A binder at this site on a bacterial ABM domain-containing protein faces a mixed surface. Helices, a loop and a strand edge place nonpolar side chains among charged ones, so covering the former risks stranding the latter. The binder is a nanobody, numbered sequentially along its chain. All structures and binding outcomes here are computed predictions, not measurements.

Target: MSKEIFVVETIKAVPGKKDELKRALTKLVPTSRKSPGCLQYNLLEPIDKNDEFLILMCWRKLDDLRNHETSEYVEKFVKEYDQILYDQVKVTEWYQLEI

Starting nanobody: QVQLVESGGGSVQAGGSLRLSCAASGNTLKYYHIGWFRQAPGKEREGVAALSGIRGITYYADSVKGRFTVSLDNAKNTVYLQMNSLKPEDTALYYCAAILLLVSTNPFSELRYAYWGQGTQVTVSA

Here is the predicted structure of the unmutated complex.
């Protein structure tokens, strides 16, 4: 039995690299949205002047999320842009409650 | 994509030391969050130590703090678990695990790790 997985992901740029990270993440969105089982993939920026980005995702099942996270396109992104990432990407995973 | 192989397990008397190794191939561990887990007979697997490859931030379970040290050798693409002052309660099958550039609020959540080694046995005699 599969349950949809909601994901909140926070990514912070090294000071002075916000615009570069925004461009990099923007390029990653179409590829991620095409990944099997991707139901939602939204890249958000703060309404204030902050160096963080938020990605809100929904995946059909856990395996689809893991396939995305271990994909060659994500590995390529990390290798290309690791120098502009301030910290590790922070991720939390959630089931939606039935209400 | 990364493959992980543990080594360095064995038998030791209480109070002794062992160093476990987790050698990686296929990709550099620098980009990974790496965890050490263990499973004692009849118990659930538990996290013992973790390391962020990019920033070198380390995490330890309370039961091993001050006795175990995790480290990364980038040149050898190998994570080590130095285990000192070993106790019989440390007897377990030890696994390393990795996930690309991902930090959970719980660094020991098994479900977050995508790549796992086969395990190496540690036995501590009274």
């Amino acid at each position: 039995m599969s349950k949809e997985i909601f994901v909140v992901e926070t990514i912070k740029a090294v000071p002075g690299k916000k615009d570069e990270l925004k461009r990099a993440l923007t390029k990653l969105v179409p590829t991620s949205r095409k990944s099997p089982g991707c139901l939602q993939y939204n890249l958000l920026e703060p309404i204030d002047k902050n160096d963080e980005f938020l990605i809100l995702m929904c995946w059909r099942k856990l395996d689809d999320l893991r396939n995305h996270e271990t994909s060659e396109y994500v590995e390529k992104f990390v290798k290309e842009y690791d120098q502009i990432l301030y910290d590790q990407v922070k991720v939390t995973e959630w089931y939606q409650l039935e209400i | 994509q990364v493959q992980l192989v543990e080594s360095g397990g064995g038998s030791v008397q209480a109070g002794g030391s062992l160093r476990l190794s987790c050698a990686a191939s296929g990709n550099t561990l620098k980009y990974y969050h790496i965890g050490w887990f263990r499973q004692a007979p009849g118990k659930e697997r538990e996290g013992v130590a973790a390391l962020s490859g990019i920033r070198g931030i380390t995490y330890y379970a309370d039961s091993v703090k001050g006795r175990f040290t995790v480290s990364l050798d980038n040149a050898k693409n190998t994570v080590y678990l130095q285990m000192n002052s070993l106790k019989p309660e440390d007897t377990a099958l030890y696994y390393c695990a990795a996930i690309l550039l991902l930090v959970s609020t719980n660094p020991f959540s098994e479900l977050r790790y995508a790549y796992w080694g086969q395990g190496t046995q540690v036995t501590v005699s009274a």

Initially, CDR1 meets a target helix, CDR2 lies beside the adjoining loop, and CDR3 pairs with the strand. Each trial modifies the incumbent, the best design so far.

## Trial 1

I54K+I57K replaces CDR2 isoleucines that graze target Q88 and D87, respectively. Given these substitutions, predicted binding improves, and this becomes the incumbent. K54 forms a salt bridge with target D82, which binder K30 relinquishes, and hydrogen bonds to the backbone of target D82 and L85. K57 makes no lasting contact. Positive charge plausibly suits this acidic region, but neither substitution is tested alone.

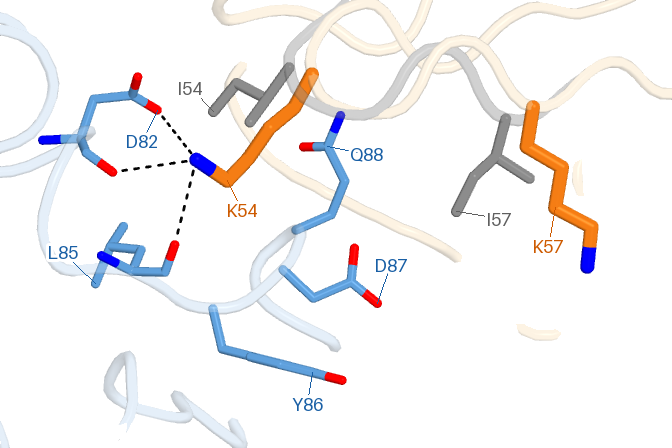
I54K+I57K near target D82 and L85–Q88, with old side chains gray, new ones orange and target residues blue. The close-ups each come from a single predicted structure, whose polar contacts are dashed; a bond that most other predictions lack is treated as absent in the text.

## Trial 2

Y32D+S52D+I99P alters all three CDRs, at residues that only brush the target: Y32 at E75 and Q88, S52 at Q88, and I99 at E69. Once these are made, the modelled grip is far looser, and the set is dropped. No reliable bound arrangement emerges. The aspartates may repel the target's acids, or proline may distort CDR3.

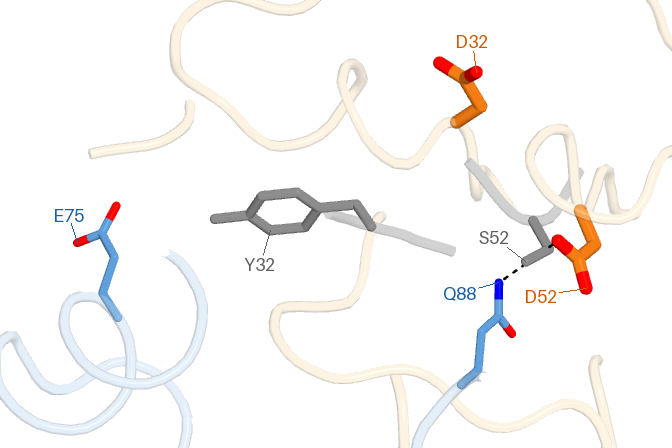
Y32D and S52D with target E75 and Q88.

## Trial 3

Y31W+Y115A+S52L changes two tyrosines along with S52. CDR1's Y31 rests on target V78, K79 and D82, while CDR3's Y115 lies against target T70 and hydrogen bonds to E75. This variant underperforms the incumbent in predicted binding. W31 keeps the same partners, but A115 and L52 hold none, making the lost Y115 contacts a reasonable suspect.

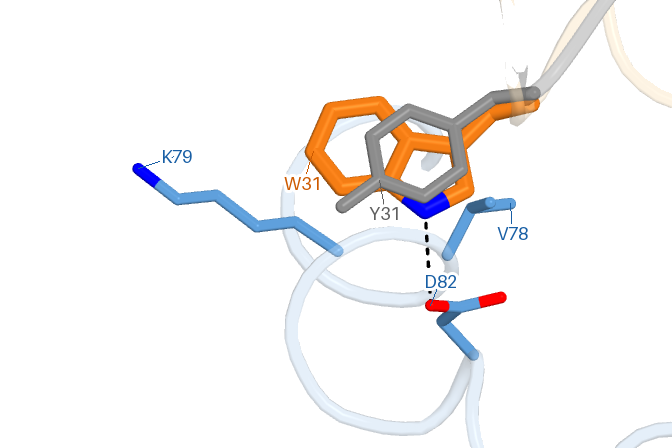
Y31W with target V78, K79 and D82.

## Trial 4

K54S shortens the lysine that bonds to target D82 and lies along the loop. Calculations indicate a roughly neutral effect on complex formation, so K54 stays. Serine scarcely reaches the target, but binder R55 takes over the D82 salt bridge and binder N27 bonds to target E75 and K79. Neighbors can apparently compensate for this lysine.

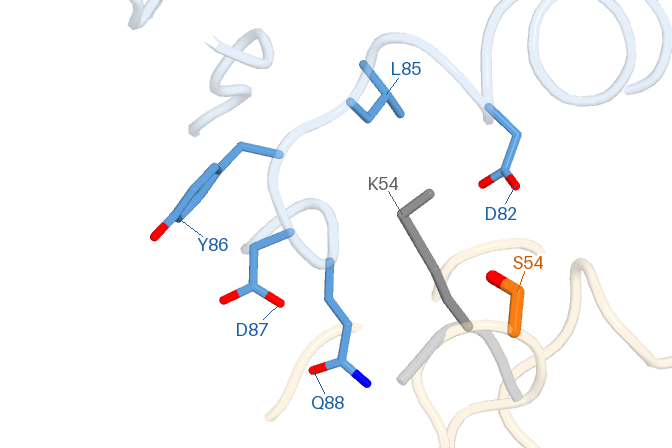
K54S with target D82 and L85–Q88.

## Trial 5

R112L removes a CDR3 arginine that pairs with target E69 and E93 but sits near the positive target R66. Given R112L, expected binding improves greatly, making this the incumbent. Leucine only skims target R66 and V91, while binder K54 and L101 gain backbone hydrogen bonds to target Q88. In this background, relieving repulsion and resettling the loops may outweigh the salt bridges.

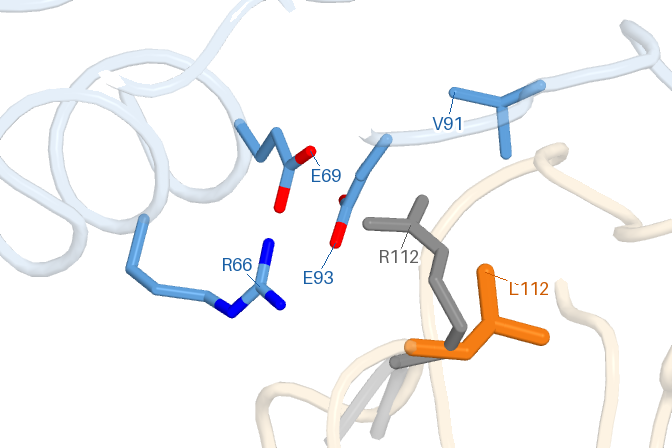
R112L with target R66, E69, V91 and E93.

## Trial 6

V103N changes a CDR3 valine that packs against target Q88 and K90 and pairs, backbone to backbone, with target V89 and V91. Once it is made, the predicted grip is much weaker than the incumbent's. The side-chain packing and V89 bond disappear. Asparagine favors strand geometry less than valine does, which may loosen the pairing.

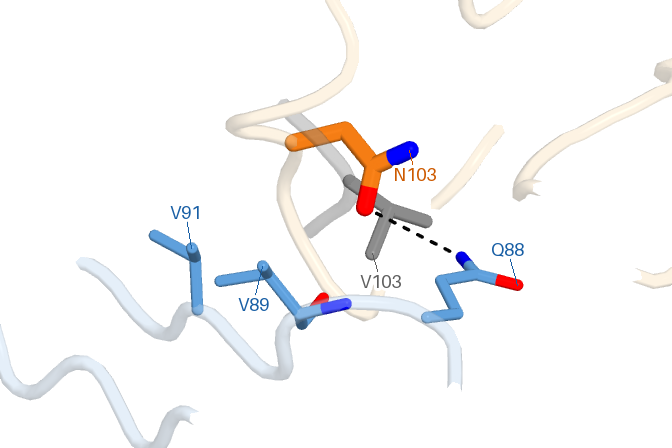
V103N with target Q88, V89 and V91, the old binder overlaid on the new pose.

## Trial 7

S52R+V103N combines that asparagine with a replacement for S52, which now nestles against target Q88. This binder falls far below the incumbent in modelled binding. R52 finds no stable partner, and N103 merely grazes target V91, with the strand pairing gone.

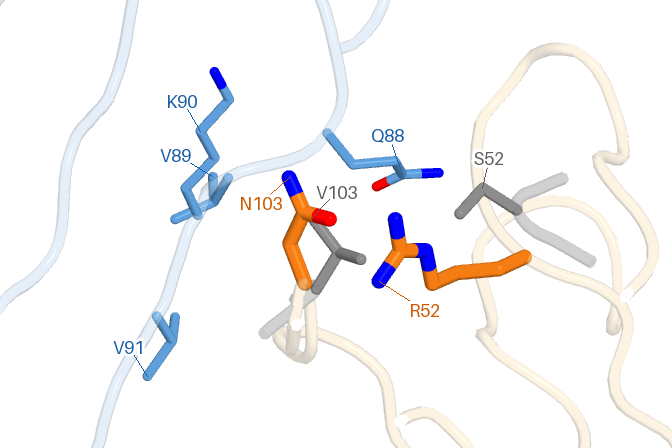
S52R+V103N with target Q88–V91.

## Trial 8

S52R alone tests the serine beside target Q88. Calculations indicate that it strongly disfavors complex formation. Arginine only brushes target D87, and binder K54 loses its contacts with target L85's side chain and Q88. The position seems to accommodate bulk poorly, despite acids nearby.

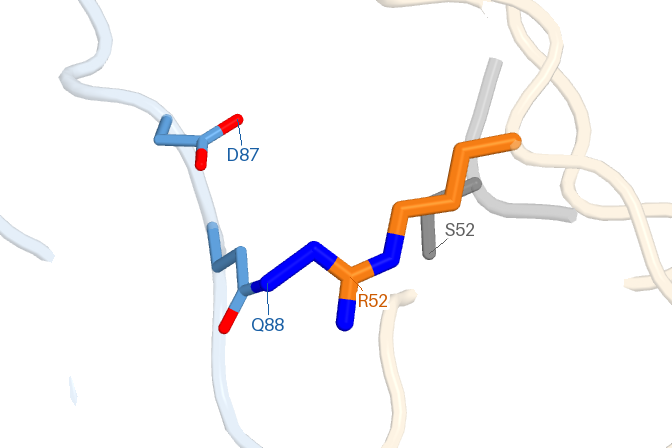
S52R with target D87 and Q88.

## Trial 9

S52R+V103N+T105G additionally removes a CDR3 threonine that lightly touches target V91 and T92. Given this set, expected binding is greatly diminished. R52 and G105 make no steady contact, and N103 lacks the strand pairing. Any added flexibility from glycine brings no apparent rescue.

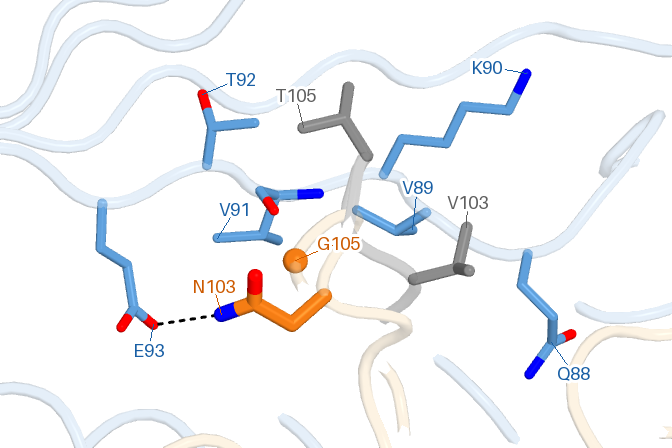
V103N and T105G with target Q88–E93.

## Trial 10

S52R+L101W joins the arginine to a change at CDR3's L101, which packs on target V78, L85, Q88 and V89 and bonds to the last two through its backbone. Once both are made, the computed grip is far looser. W101 retains the packing but not the bonds. Because S52R is so costly alone, tryptophan cannot be judged here.

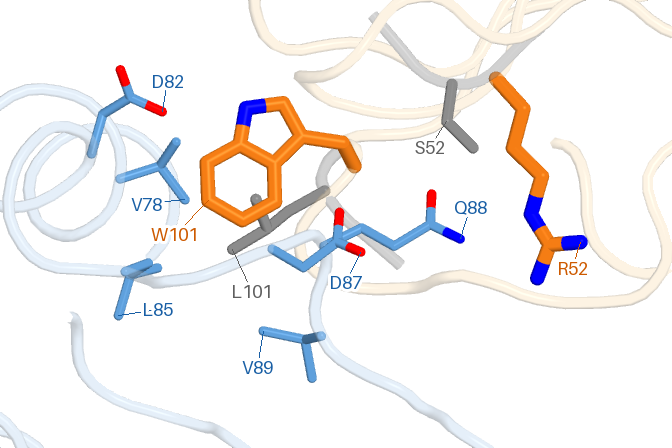
S52R+L101W with target V78, D82, L85 and D87–V89.

## Trial 11

T105G alone removes the threonine's light contact with target V91 and T92. This variant substantially underperforms the incumbent in predicted binding. Binder S52, K54 and L101 also lose contacts along the target loop. Threonine's own contacts hardly explain this; it may help hold CDR3 in shape.

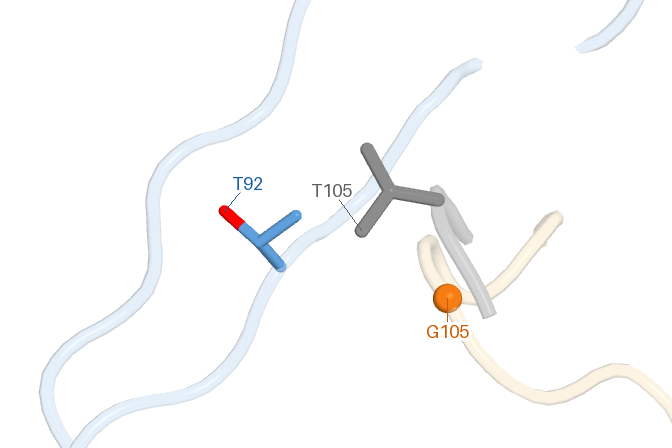
T105G with target T92.

## Trial 12

S52R+L101Y+L111I revisits the residues at target Q88 and the nonpolar patch, and alters CDR3's L111, whose backbone bonds to target R66. Calculations indicate that the set disfavors complex formation, though less severely than S52R alone. R52 hydrogen bonds to target Q88, Y101 to target D82, and I111 reaches target L62. These contacts may offer partial compensation.

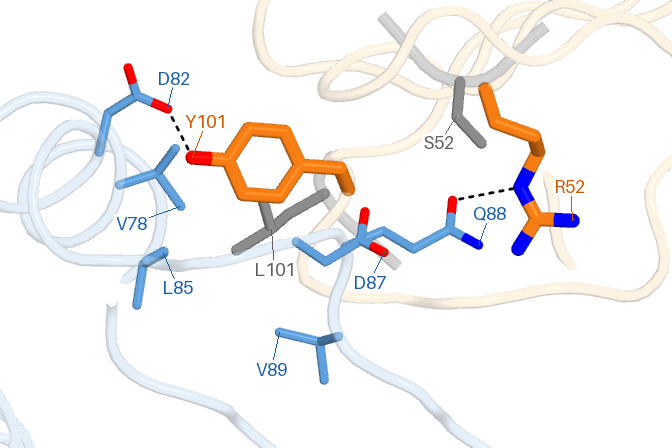
S52R and L101Y with target V78, D82, L85 and D87–V89.

## Trial 13

S52R+G53V+V103N adds a change at CDR2's G53, which skirts target Q88. Given these substitutions, modelled binding is much diminished. R52 now forms a salt bridge with target D87, but V53 has no steady partner and N103 is unpaired. The salt bridge apparently cannot offset the losses.

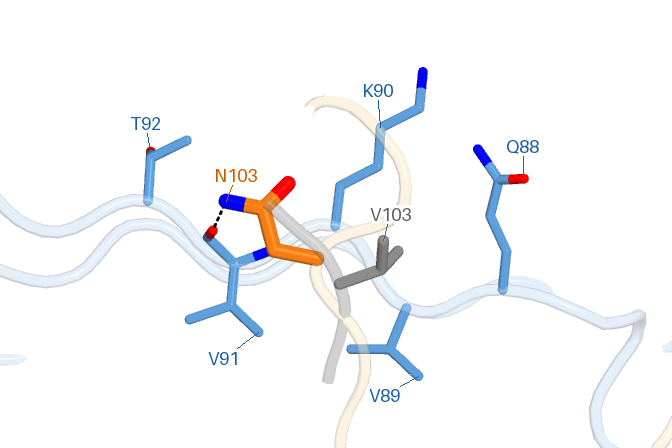
V103N with target Q88–T92.

## Trial 14

K54I+L102G+V103F replaces the lysine at target D82, the strand-paired valine, and CDR3's L102, which packs against target E69, V89 and V91. Once these are made, the predicted grip is far weaker. F103 preserves the pairing, but I54 retains only packing on target Q88 and G102 hardly makes contact. Since serine is tolerated at 54, the missing leucine is a plausible cause, though unproven.

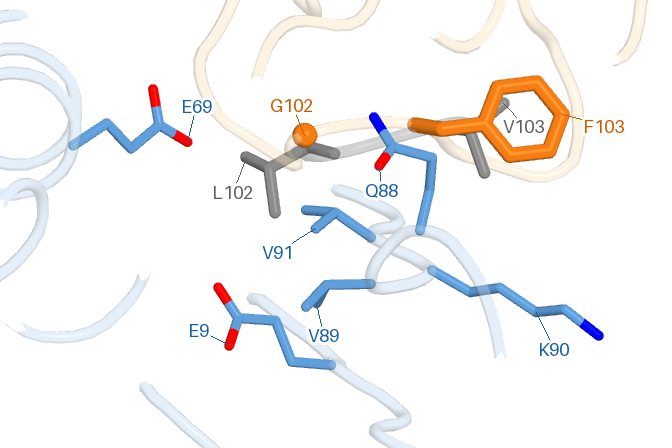
L102G and V103F with target E9, E69 and Q88–V91.

## Trial 15

L101W+S109D+L112R enlarges the leucine on the nonpolar patch, changes a CDR3 serine with no steady contact, and restores arginine near target R66. This binder outperforms the incumbent in predicted binding and replaces it. W101 covers target L85 and D87–V89, binder L102 reaches target I11 and F77, and R112 regains its salt bridges. D109 makes no lasting contact. Better nonpolar burial may contribute, but no substitution earns individual credit.

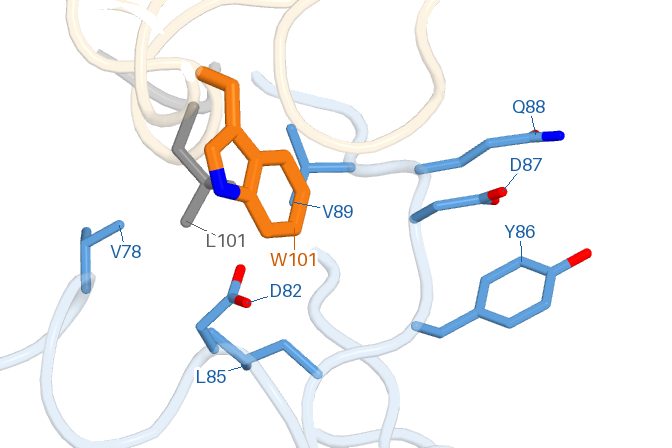
L101W with target V78, D82 and L85–V89.

## Trial 16

R55I+R112F removes two arginines: CDR2's R55, lying against target D87 and Q88, and R112, paired with target E69 and E93. Calculations indicate that this disfavors complex formation, so the incumbent stands. I55 packs only on target D87 and F112 on target E93. Lost charge complementarity may matter, although leucine at 112 helped in an earlier background.

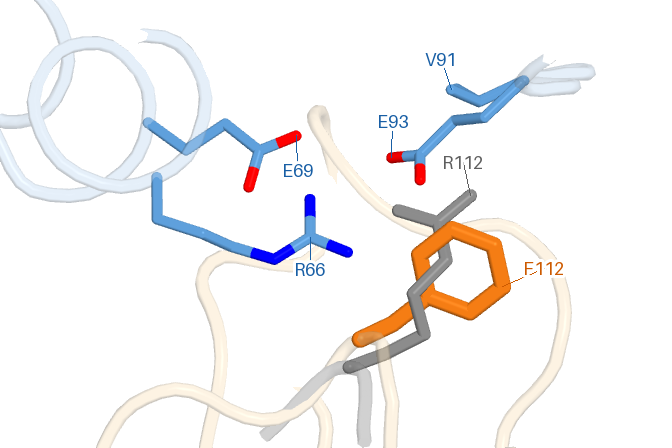
R112F with target R66, E69, V91 and E93.

## What the target favors

The best design, from trial 15, carries I54K+I57K+L101W+S109D and is predicted to bind far better than the start.

Final nanobody: QVQLVESGGGSVQAGGSLRLSCAASGNTLKYYHIGWFRQAPGKEREGVAALSGKRGKTYYADSVKGRFTVSLDNAKNTVYLQMNSLKPEDTALYYCAAILWLVSTNPFDELRYAYWGQGTQVTVSA

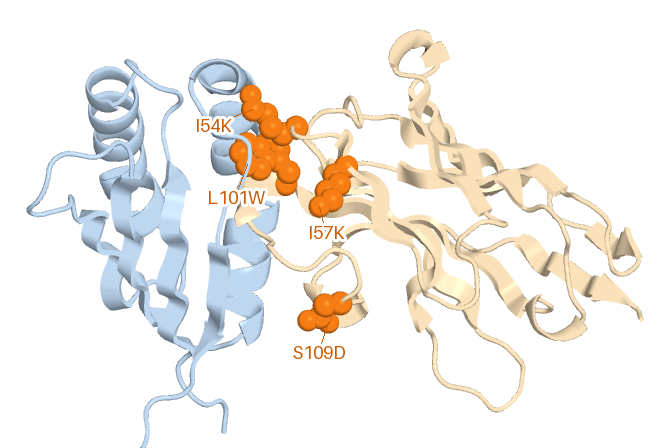
The final complex, with target pale blue, binder pale orange and substituted side chains as orange spheres.

The predictions favor a nonpolar CDR3 core: L100 against target V74 and E75, leucine or tryptophan at 101 on target L85 and V89, and L102, which in the final design reaches target I11, F77 and V78. They favor keeping V103 and T105, although in the final pose V103 packs on target E69 and T105 supplies the hydrogen bond to target V91's backbone.

Around this core, the favored design places Y31, Y32 and Y115 against the target's helical surface, and K54 and R55 near target D82 and D87, with serine also acceptable at 54. Position 112 appears to depend on context, since arginine there meets both attracting and repelling charges. The clearest things to avoid are arginine in place of the small S52, asparagine at 103 and glycine at 105, each of which alone sharply reduces predicted binding.